Researcher: How does a nanobody grip a surface with so little to hold? This site on the DUF2849 domain-containing protein includes an alanine-rich helix, whose methyl groups offer only shallow nonpolar contact between charged side chains.

The target sequence is: MVEKVLTANRLADGISVWLDASGNWVESLQDAFVARHAEAVAALEATGKRSFDENKVVDVNVIDVEEVDGTLRPLRMRERIRAEGPSIPYAPGYSGLAGPKNVAA

The starting nanobody is: QVQLVETGGGLVQPGGSLRLSCTASGFTPLMYFLNWVRQAPGKGLEWLSLISDLGDYTSYADSVKGRFTISRDNAKNTLYLQMNSLQPDDTAVYFCARKPLNVSPSNLGGFQHWGQGTQVTVSS

Structure prediction before any mutation:
């Protein structure tokens, strides 16, 4: 069984995001669309490329996930860290360094 | 509500070509595939091809690969199937159908909406 989700970083603020079933980029892996066959994965790849070309996201990747007790969990540790939002540069109280990507026009 | 209407069927000689159309109406926010499926007389349903909602991805059953081409016109919300090199075994009712992206092409029970179908008859 191939269980995959589409993830990226939102261009405007650098936040980790995942694609949901309506084609929206969301901030929780738990709301992501899970592709379970090759055609769905290919459609996710196409959607990611379109979102990149439209300047909505960067660093688009399709990642492997598994379901553990009803919860989605990435297979790779790097992706678990991104999904769970632990101690990162923007921990509680952090406000400063989303930098140039957050500059309003 | 989604509605699907097929047109373009008819009688054609072996080796001939035909283009089917499927006009979709109704809006849904969920990502989906549009599909062509056929049912030959006395037979079960056979999935033929799919295209993603914006046309970025297509796939074909081996039985029609190279002869049939799926496409869509997003501005007209219309799905097409160009059928070339038609043979008597292609005689069937052809349906367009929608399914969610997470439903495998092989799961013919997972289609949410079907058209009424259009008859294609390939005969001398």
């Amino acid at each position: 069984m191939v269980e995959k989700v589409l993830t990226a970083n939102r261009l405007a603020d650098g936040i980790s995001v995942w694609l949901d079933a309506s084609g929206n980029w969301v901030e929780s892996l738990q709301d992501a669309f899970v592709a379970r066959h090759a055609e769905a994965v290919a459609a996710l790849e196409a959607t990611g490329k379109r979102s990149f070309d439209e300047n909505k996201v960067v660093d688009v990747n399709v990642i492997d996930v598994e379901e553990v007790d009803g919860t989605l969990r990435p297979l790779r540790m790097r992706e678990r860290i991104r999904a769970e939002g632990p101690s990162i540069p923007y921990a509680p109280g952090y406000s400063g360094l989303a930098g140039p990507k957050n500059v309003a026009a | 509500q989604v509605q699907l209407v097929e047109t373009g069927g008819g009688l054609v000689q072996p080796g001939g070509s035909l283009r089917l159309s499927c006009t979709a109406s109704g809006f849904t926010p969920l990502m989906y595939f549009l599909n062509w499926v056929r049912q030959a007389p006395g037979k079960g349903l056979e999935w033929l091809s799919l295209i993603s909602d914006l046309g970025d991805y297509t796939s074909y059953a081996d039985s029609v690969k190279g002869r049939f081409t799926i496409s869509r016109d997003n501005a007209k919300n219309t799905l097409y199937l160009q059928m070339n090199s038609l043979q008597p075994d292609d005689t069937a009712v052809y349906f367009c159908a929608r399914k969610p992206l997470n439903v495998s092409p092989s799961n013919l029970g997972g289609f949410q909406h079907w058209g009424q179908g259009t008859q294609v008859t390939v005969s001398s």

Modeller: It needs close shape matching, without burying those charges unpaired. Every structure and binding outcome here is computed, and none is measured. The starting design has no reliable predicted placement on the target. Each mutant is compared with the reference, meaning the best design so far. Numbering runs sequentially along each chain, not by an antibody scheme.

Researcher: What does M31P do in the binder's CDR1?

Modeller: It ranks lower than the start. Proline restricts the backbone and removes methionine's long side chain, but neither design settles into a dependable pose, so contacts cannot explain the result.

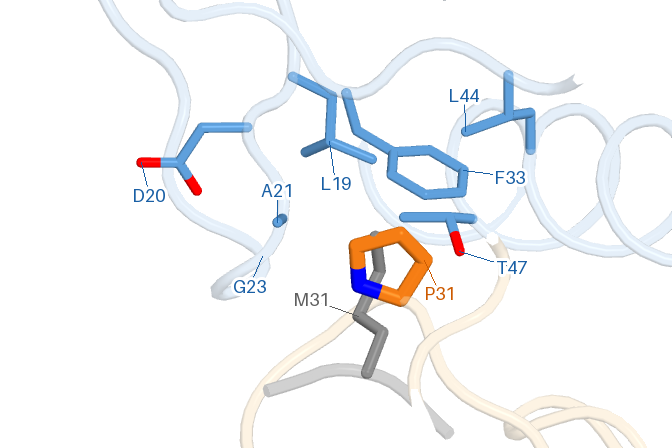
The M31P swap, with the old side chain gray, the new one orange and target residues, including Leu19, Ala21 and Phe33, blue. Here and below, any dashes link polar atoms that lie close in one sampled model; some don't hold up in repeat predictions, and the text doesn't count them.

Researcher: And an aromatic ring there, with M31F?

Modeller: That is disfavored by the calculation too. The binding geometry remains uncertain, though the result suggests that being hydrophobic is not enough to replace this methionine.

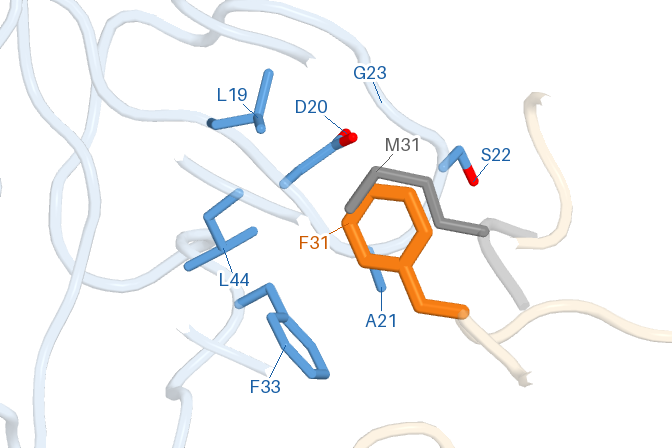
The M31F swap, with target residues including Leu19, Ala21 and Phe33.

Researcher: What about P29H+F33R, both in CDR1?

Modeller: The pair scores below the start. It trades a rigid proline and a nonpolar ring for polar side chains. With no trustworthy pose and both changed together, neither swap can be singled out.

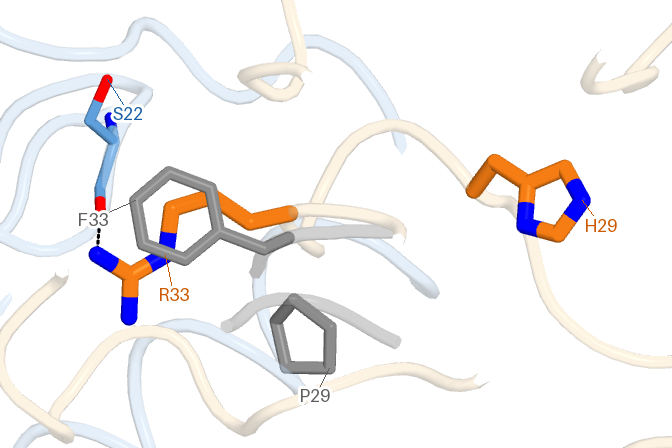
P29H+F33R with target Ser22, the old binder laid onto the new pose.

Researcher: In CDR3, how does V103Y+S104Q fare?

Modeller: It underperforms in silico. Both side chains grow, but the nanobody still has no clear placement, so there are no contacts to interpret.

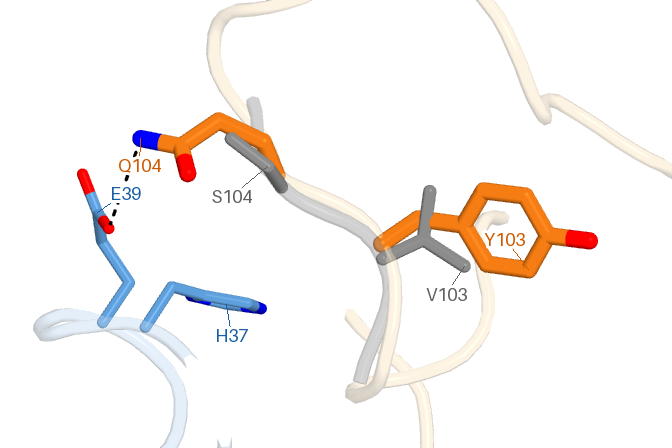
V103Y+S104Q, with target His37 and Glu39.

Researcher: What about S104P alone?

Modeller: This mutant ranks higher and becomes the reference. The nanobody now has a well-defined pose, with its Pro104 against target His37. Proline's ring offers a nonpolar surface to the histidine, and its restricted backbone may hold CDR3 in a shape suited to the site.

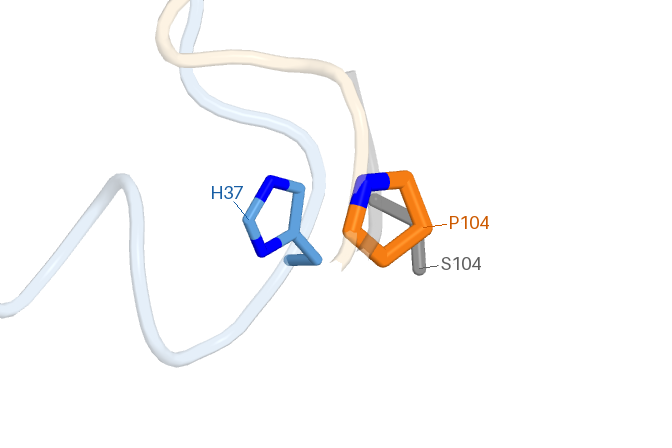
The S104P swap, with target His37.

Researcher: With Pro104 carried forward, what does L101W do?

Modeller: It is predicted to bind more weakly. In the reference, binder Leu101 rests against target Phe33 and Ala43, and its backbone hydrogen-bonds to target His37. With tryptophan the pose becomes uncertain, plausibly because the indole is too large for the space leucine fills.

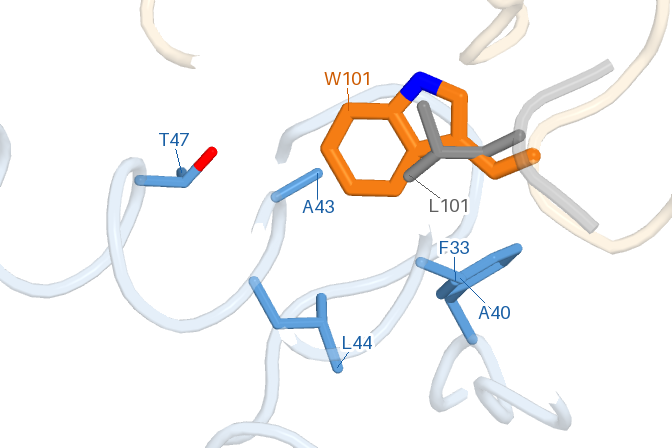
The L101W swap, with target residues including Phe33, Ala40 and Ala43.

Researcher: How does M31P behave on this background?

Modeller: It scores below the reference. Binder Met31 lies against target Leu19, Ala21, Gly23 and Phe33, and shares a backbone-to-backbone hydrogen bond with Ala21. The proline mutant has no reliable placement. Its short ring probably cannot span that patch, and may also distort the local backbone.

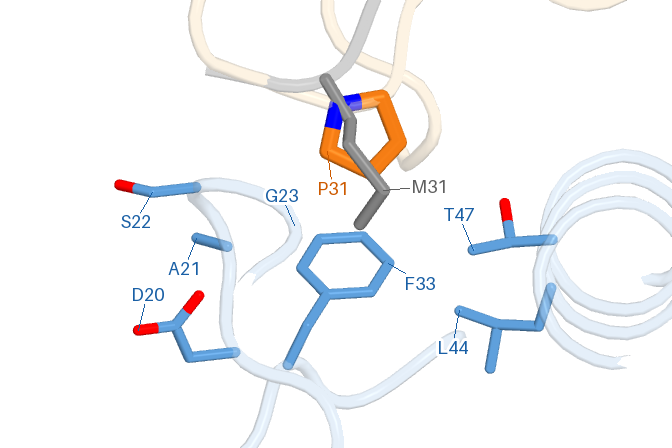
The M31P swap, with target residues including Ala21, Gly23 and Phe33.

Researcher: And M31L?

Modeller: Leucine ranks lower as well. It is close to methionine in size and hydrophobicity, yet the pose that puts Met31 beside target Leu19 and Ala21 is no longer assured. Shape may be the issue: methionine is unbranched and flexible, while leucine forks and has less reach.

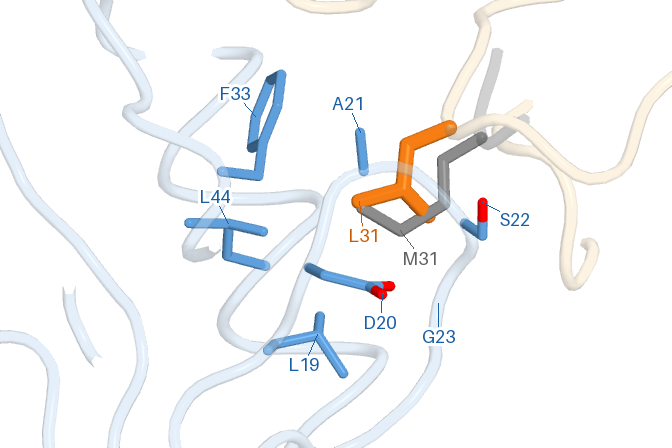
The M31L swap, with target residues including Leu19, Ala21 and Gly23.

Researcher: What happens with N102F in CDR3?

Modeller: The calculation disfavors it. Binder Asn102 touches target Phe33 and Arg36 and hydrogen-bonds to the backbone of target Val34 and Arg36, while its own backbone bonds to target His37. A phenyl ring cannot replace the amide's hydrogen bonds, which may be why this mutant cannot be placed with confidence.

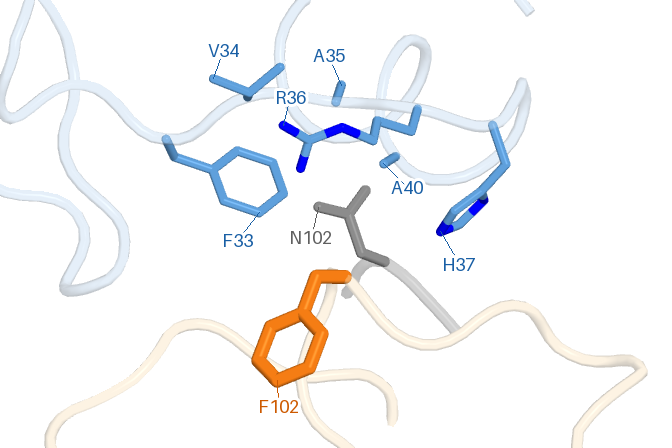
The N102F swap, with target residues including Val34, Arg36 and His37.

Researcher: How about M31S+Y57F, across CDR1 and CDR2?

Modeller: That mutant scores far below the reference, and its pose is unresolved. Serine removes most of the nonpolar chain that Met31 lays on the target. Binder Tyr57, which contacts target Glu39 and Ala42, loses its hydroxyl. Either loss could matter, and their shares cannot be separated.

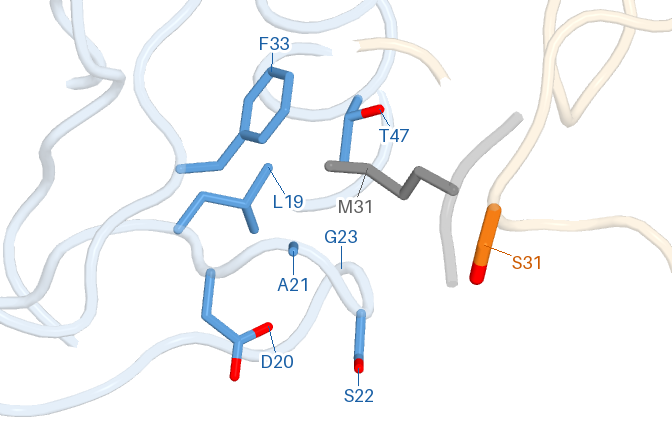
M31S, with the mutant laid onto the earlier design's pose and target residues including Leu19, Ala21 and Phe33.

Researcher: What comes of S52F+P105L?

Modeller: It outperforms the reference in silico, and both swaps are carried forward. Binder Ser52 in CDR2 has no consistent contact, whereas Phe52 covers target Ala43 and Ala46. A flat ring suits this stretch of helix, where small methyl groups allow a close approach. In CDR3, Leu105 meets target Glu39, as proline did.

The interface also shifts elsewhere. Binder Asp53 gains a salt bridge to target Arg50, binder Leu101 reaches target Ala40, and binder Met31 picks up target Ser22 while losing its backbone hydrogen bond with Ala21. Binder Leu30 and Tyr57 lose contact with target Ser22 and Glu39, respectively. The new aromatic packing is a plausible cause of the gain, but neither swap is seen alone.

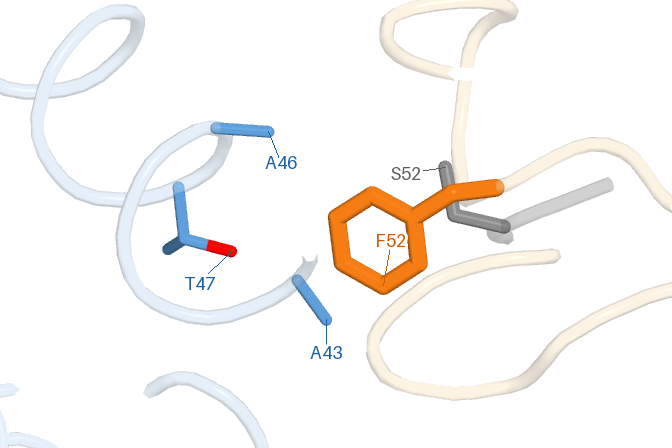
The S52F swap, with target Ala43, Ala46 and Thr47.

Researcher: What does F33H do to the binder's own Phe33?

Modeller: It is predicted to bind far more weakly. This CDR1 ring sits against target Glu39, and with histidine there is no dependable pose. A polar ring might seem a natural partner for glutamate, but phenylalanine may be covering the glutamate's methylene groups or supporting the neighboring binder loops.

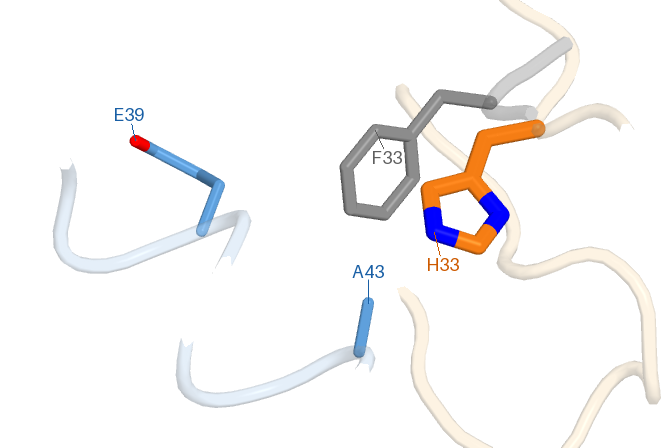
F33H with target Glu39 and Ala43, the mutant laid onto the earlier design's pose.

Researcher: And L54D+L105Y?

Modeller: Together they rank far lower. In the reference, binder Leu54 leans on target Arg50 and binder Leu105 on target Glu39, while the mutant's placement is uncertain. Aspartate could in principle pair with arginine, but it sacrifices nonpolar surface and adds negative charge between binder Asp53 and Asp56. Tyrosine might also crowd position 105, so the cause remains open.

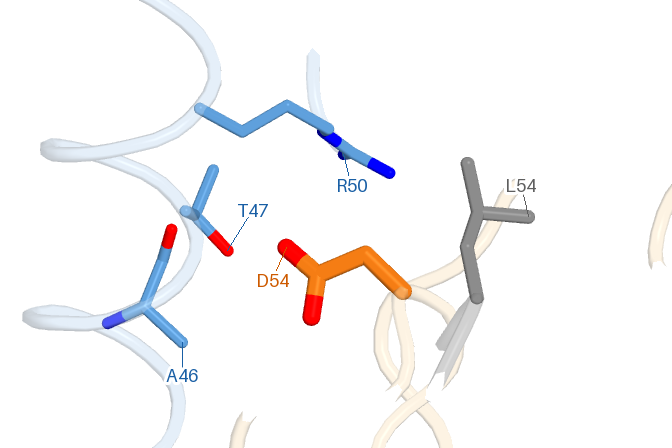
The L54D swap, with target Ala46, Thr47 and Arg50.

Researcher: How does L101F compare?

Modeller: It is strongly disfavored by the calculation. Binder Leu101 now nestles among target Phe33, Ala40 and Ala43, and phenylalanine leaves no credible pose. The side chain stays hydrophobic, so the likely difficulty is fitting a broad, rigid ring into that space.

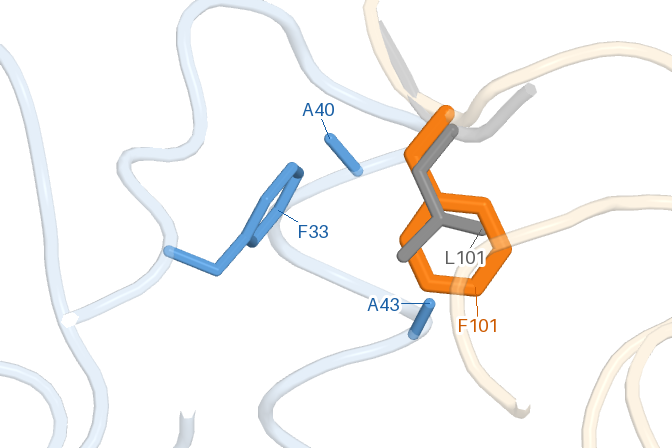
The L101F swap, with target Phe33, Ala40 and Ala43.

Researcher: What about F52N+L101W?

Modeller: This pair underperforms by a wide margin in silico, with no settled geometry. Asparagine replaces the ring over target Ala43 and Ala46 with a small polar group, and tryptophan enlarges the residue facing target Phe33. L101W alone is unfavorable on an earlier reference, so this result does not establish what F52N costs.

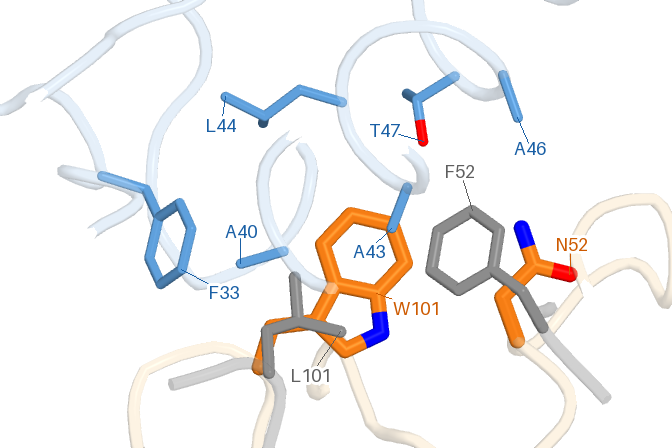
F52N+L101W, with target residues including Phe33, Ala43 and Ala46.

Researcher: And a flexible, charged side chain there, with L101K?

Modeller: Lysine scores far below leucine, and the complex becomes poorly defined. Keeping leucine's position would bring a charge against the nonpolar target Phe33, Ala40 and Ala43. Together with the aromatic swaps, this suggests that position 101 needs both moderate size and hydrophobic character.

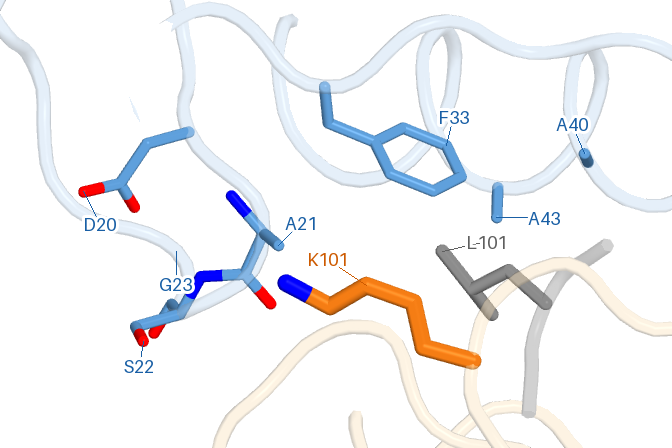
L101K, with the mutant laid onto the earlier design's pose and target residues including Phe33, Ala40 and Ala43.

Researcher: What does M31P do on the current reference?

Modeller: It ranks far lower. Binder Met31 here stretches across target Leu19, Ala21, Ser22 and Gly23, and proline again leaves the placement in doubt. This reference already lacks the backbone hydrogen bond to Ala21, so losing that bond cannot be the whole explanation. Lost side-chain packing or an altered loop shape fits better.

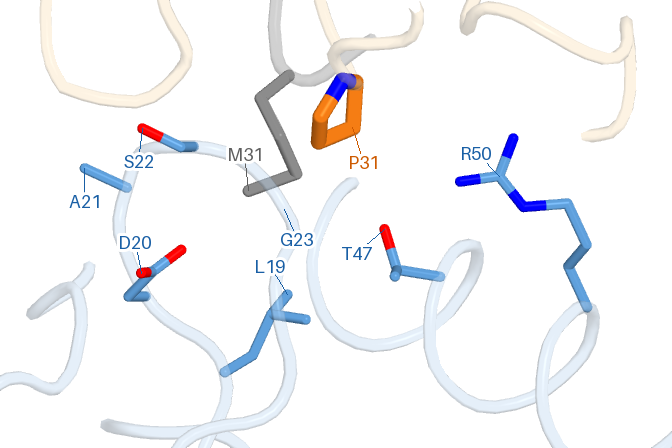
The M31P swap, with target residues including Leu19, Ala21, Ser22 and Gly23.

Researcher: How does L54Y fare in CDR2?

Modeller: It is predicted to bind far more tightly and becomes the reference. Binder Tyr54 lies against target Arg50, as leucine did, and binder Asp56 gains contact with target Ala46. An aromatic face can interact favorably with arginine's flat, positively charged end. That is an inference, since the modest change in contacts does not by itself explain so large a gain.

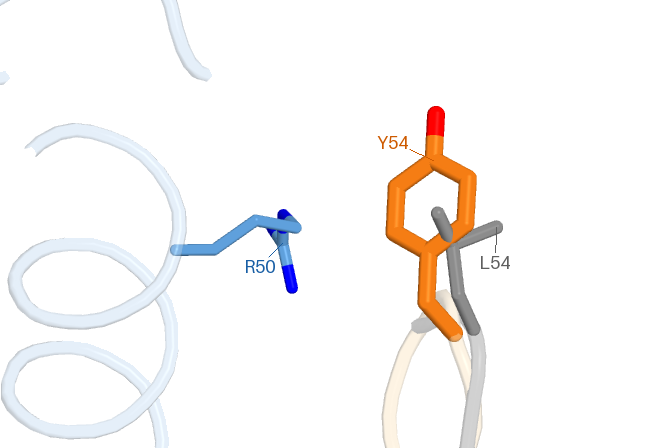
The L54Y swap, with target Arg50.

Researcher: Which design comes out best overall?

Modeller: The one carrying S52F+L54Y+S104P+P105L. It ranks far higher than the start, and its interface is predicted with confidence.

Its sequence is: QVQLVETGGGLVQPGGSLRLSCTASGFTPLMYFLNWVRQAPGKGLEWLSLIFDYGDYTSYADSVKGRFTISRDNAKNTLYLQMNSLQPDDTAVYFCARKPLNVPLSNLGGFQHWGQGTQVTVSS

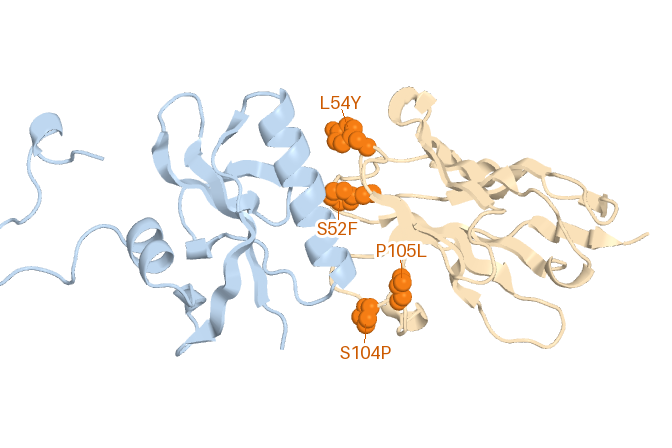
The whole final complex, with the target pale blue, the binder pale orange and side chains that differ from the start as orange spheres.

Researcher: So what does this target want from a binder?

Modeller: The predictions favor well-fitted nonpolar side chains supported by specific polar contacts. In CDR1, that means flexible Met31 across target Leu19 and the adjoining loop, and the binder's Phe33 against target Glu39.

In CDR2, they favor aromatic residues along the helix: Phe52 over target Ala43 and Ala46, Tyr57 on target Ala42, and Tyr54 against target Arg50. Binder Asp53 and Asp56 both form salt bridges with that arginine.

In CDR3, they favor aliphatic Leu101 between target Phe33 and the helix alanines, the Asn102 amide bonded to the target backbone, rigid Pro104 at target His37, and Leu105 beside target Glu39. Pro104 and Tyr54 each have support from a single swap, while Phe52 and Leu105 are supported only as a pair.

The calculations argue against bulk or charge at binder position 101, a phenyl ring in place of the amide at 102, histidine at 33, and proline, leucine or phenylalanine at 31. They favor added aromatic surface where CDR2 meets the helix, with the fit of Met31, Leu101 and Asn102 left intact.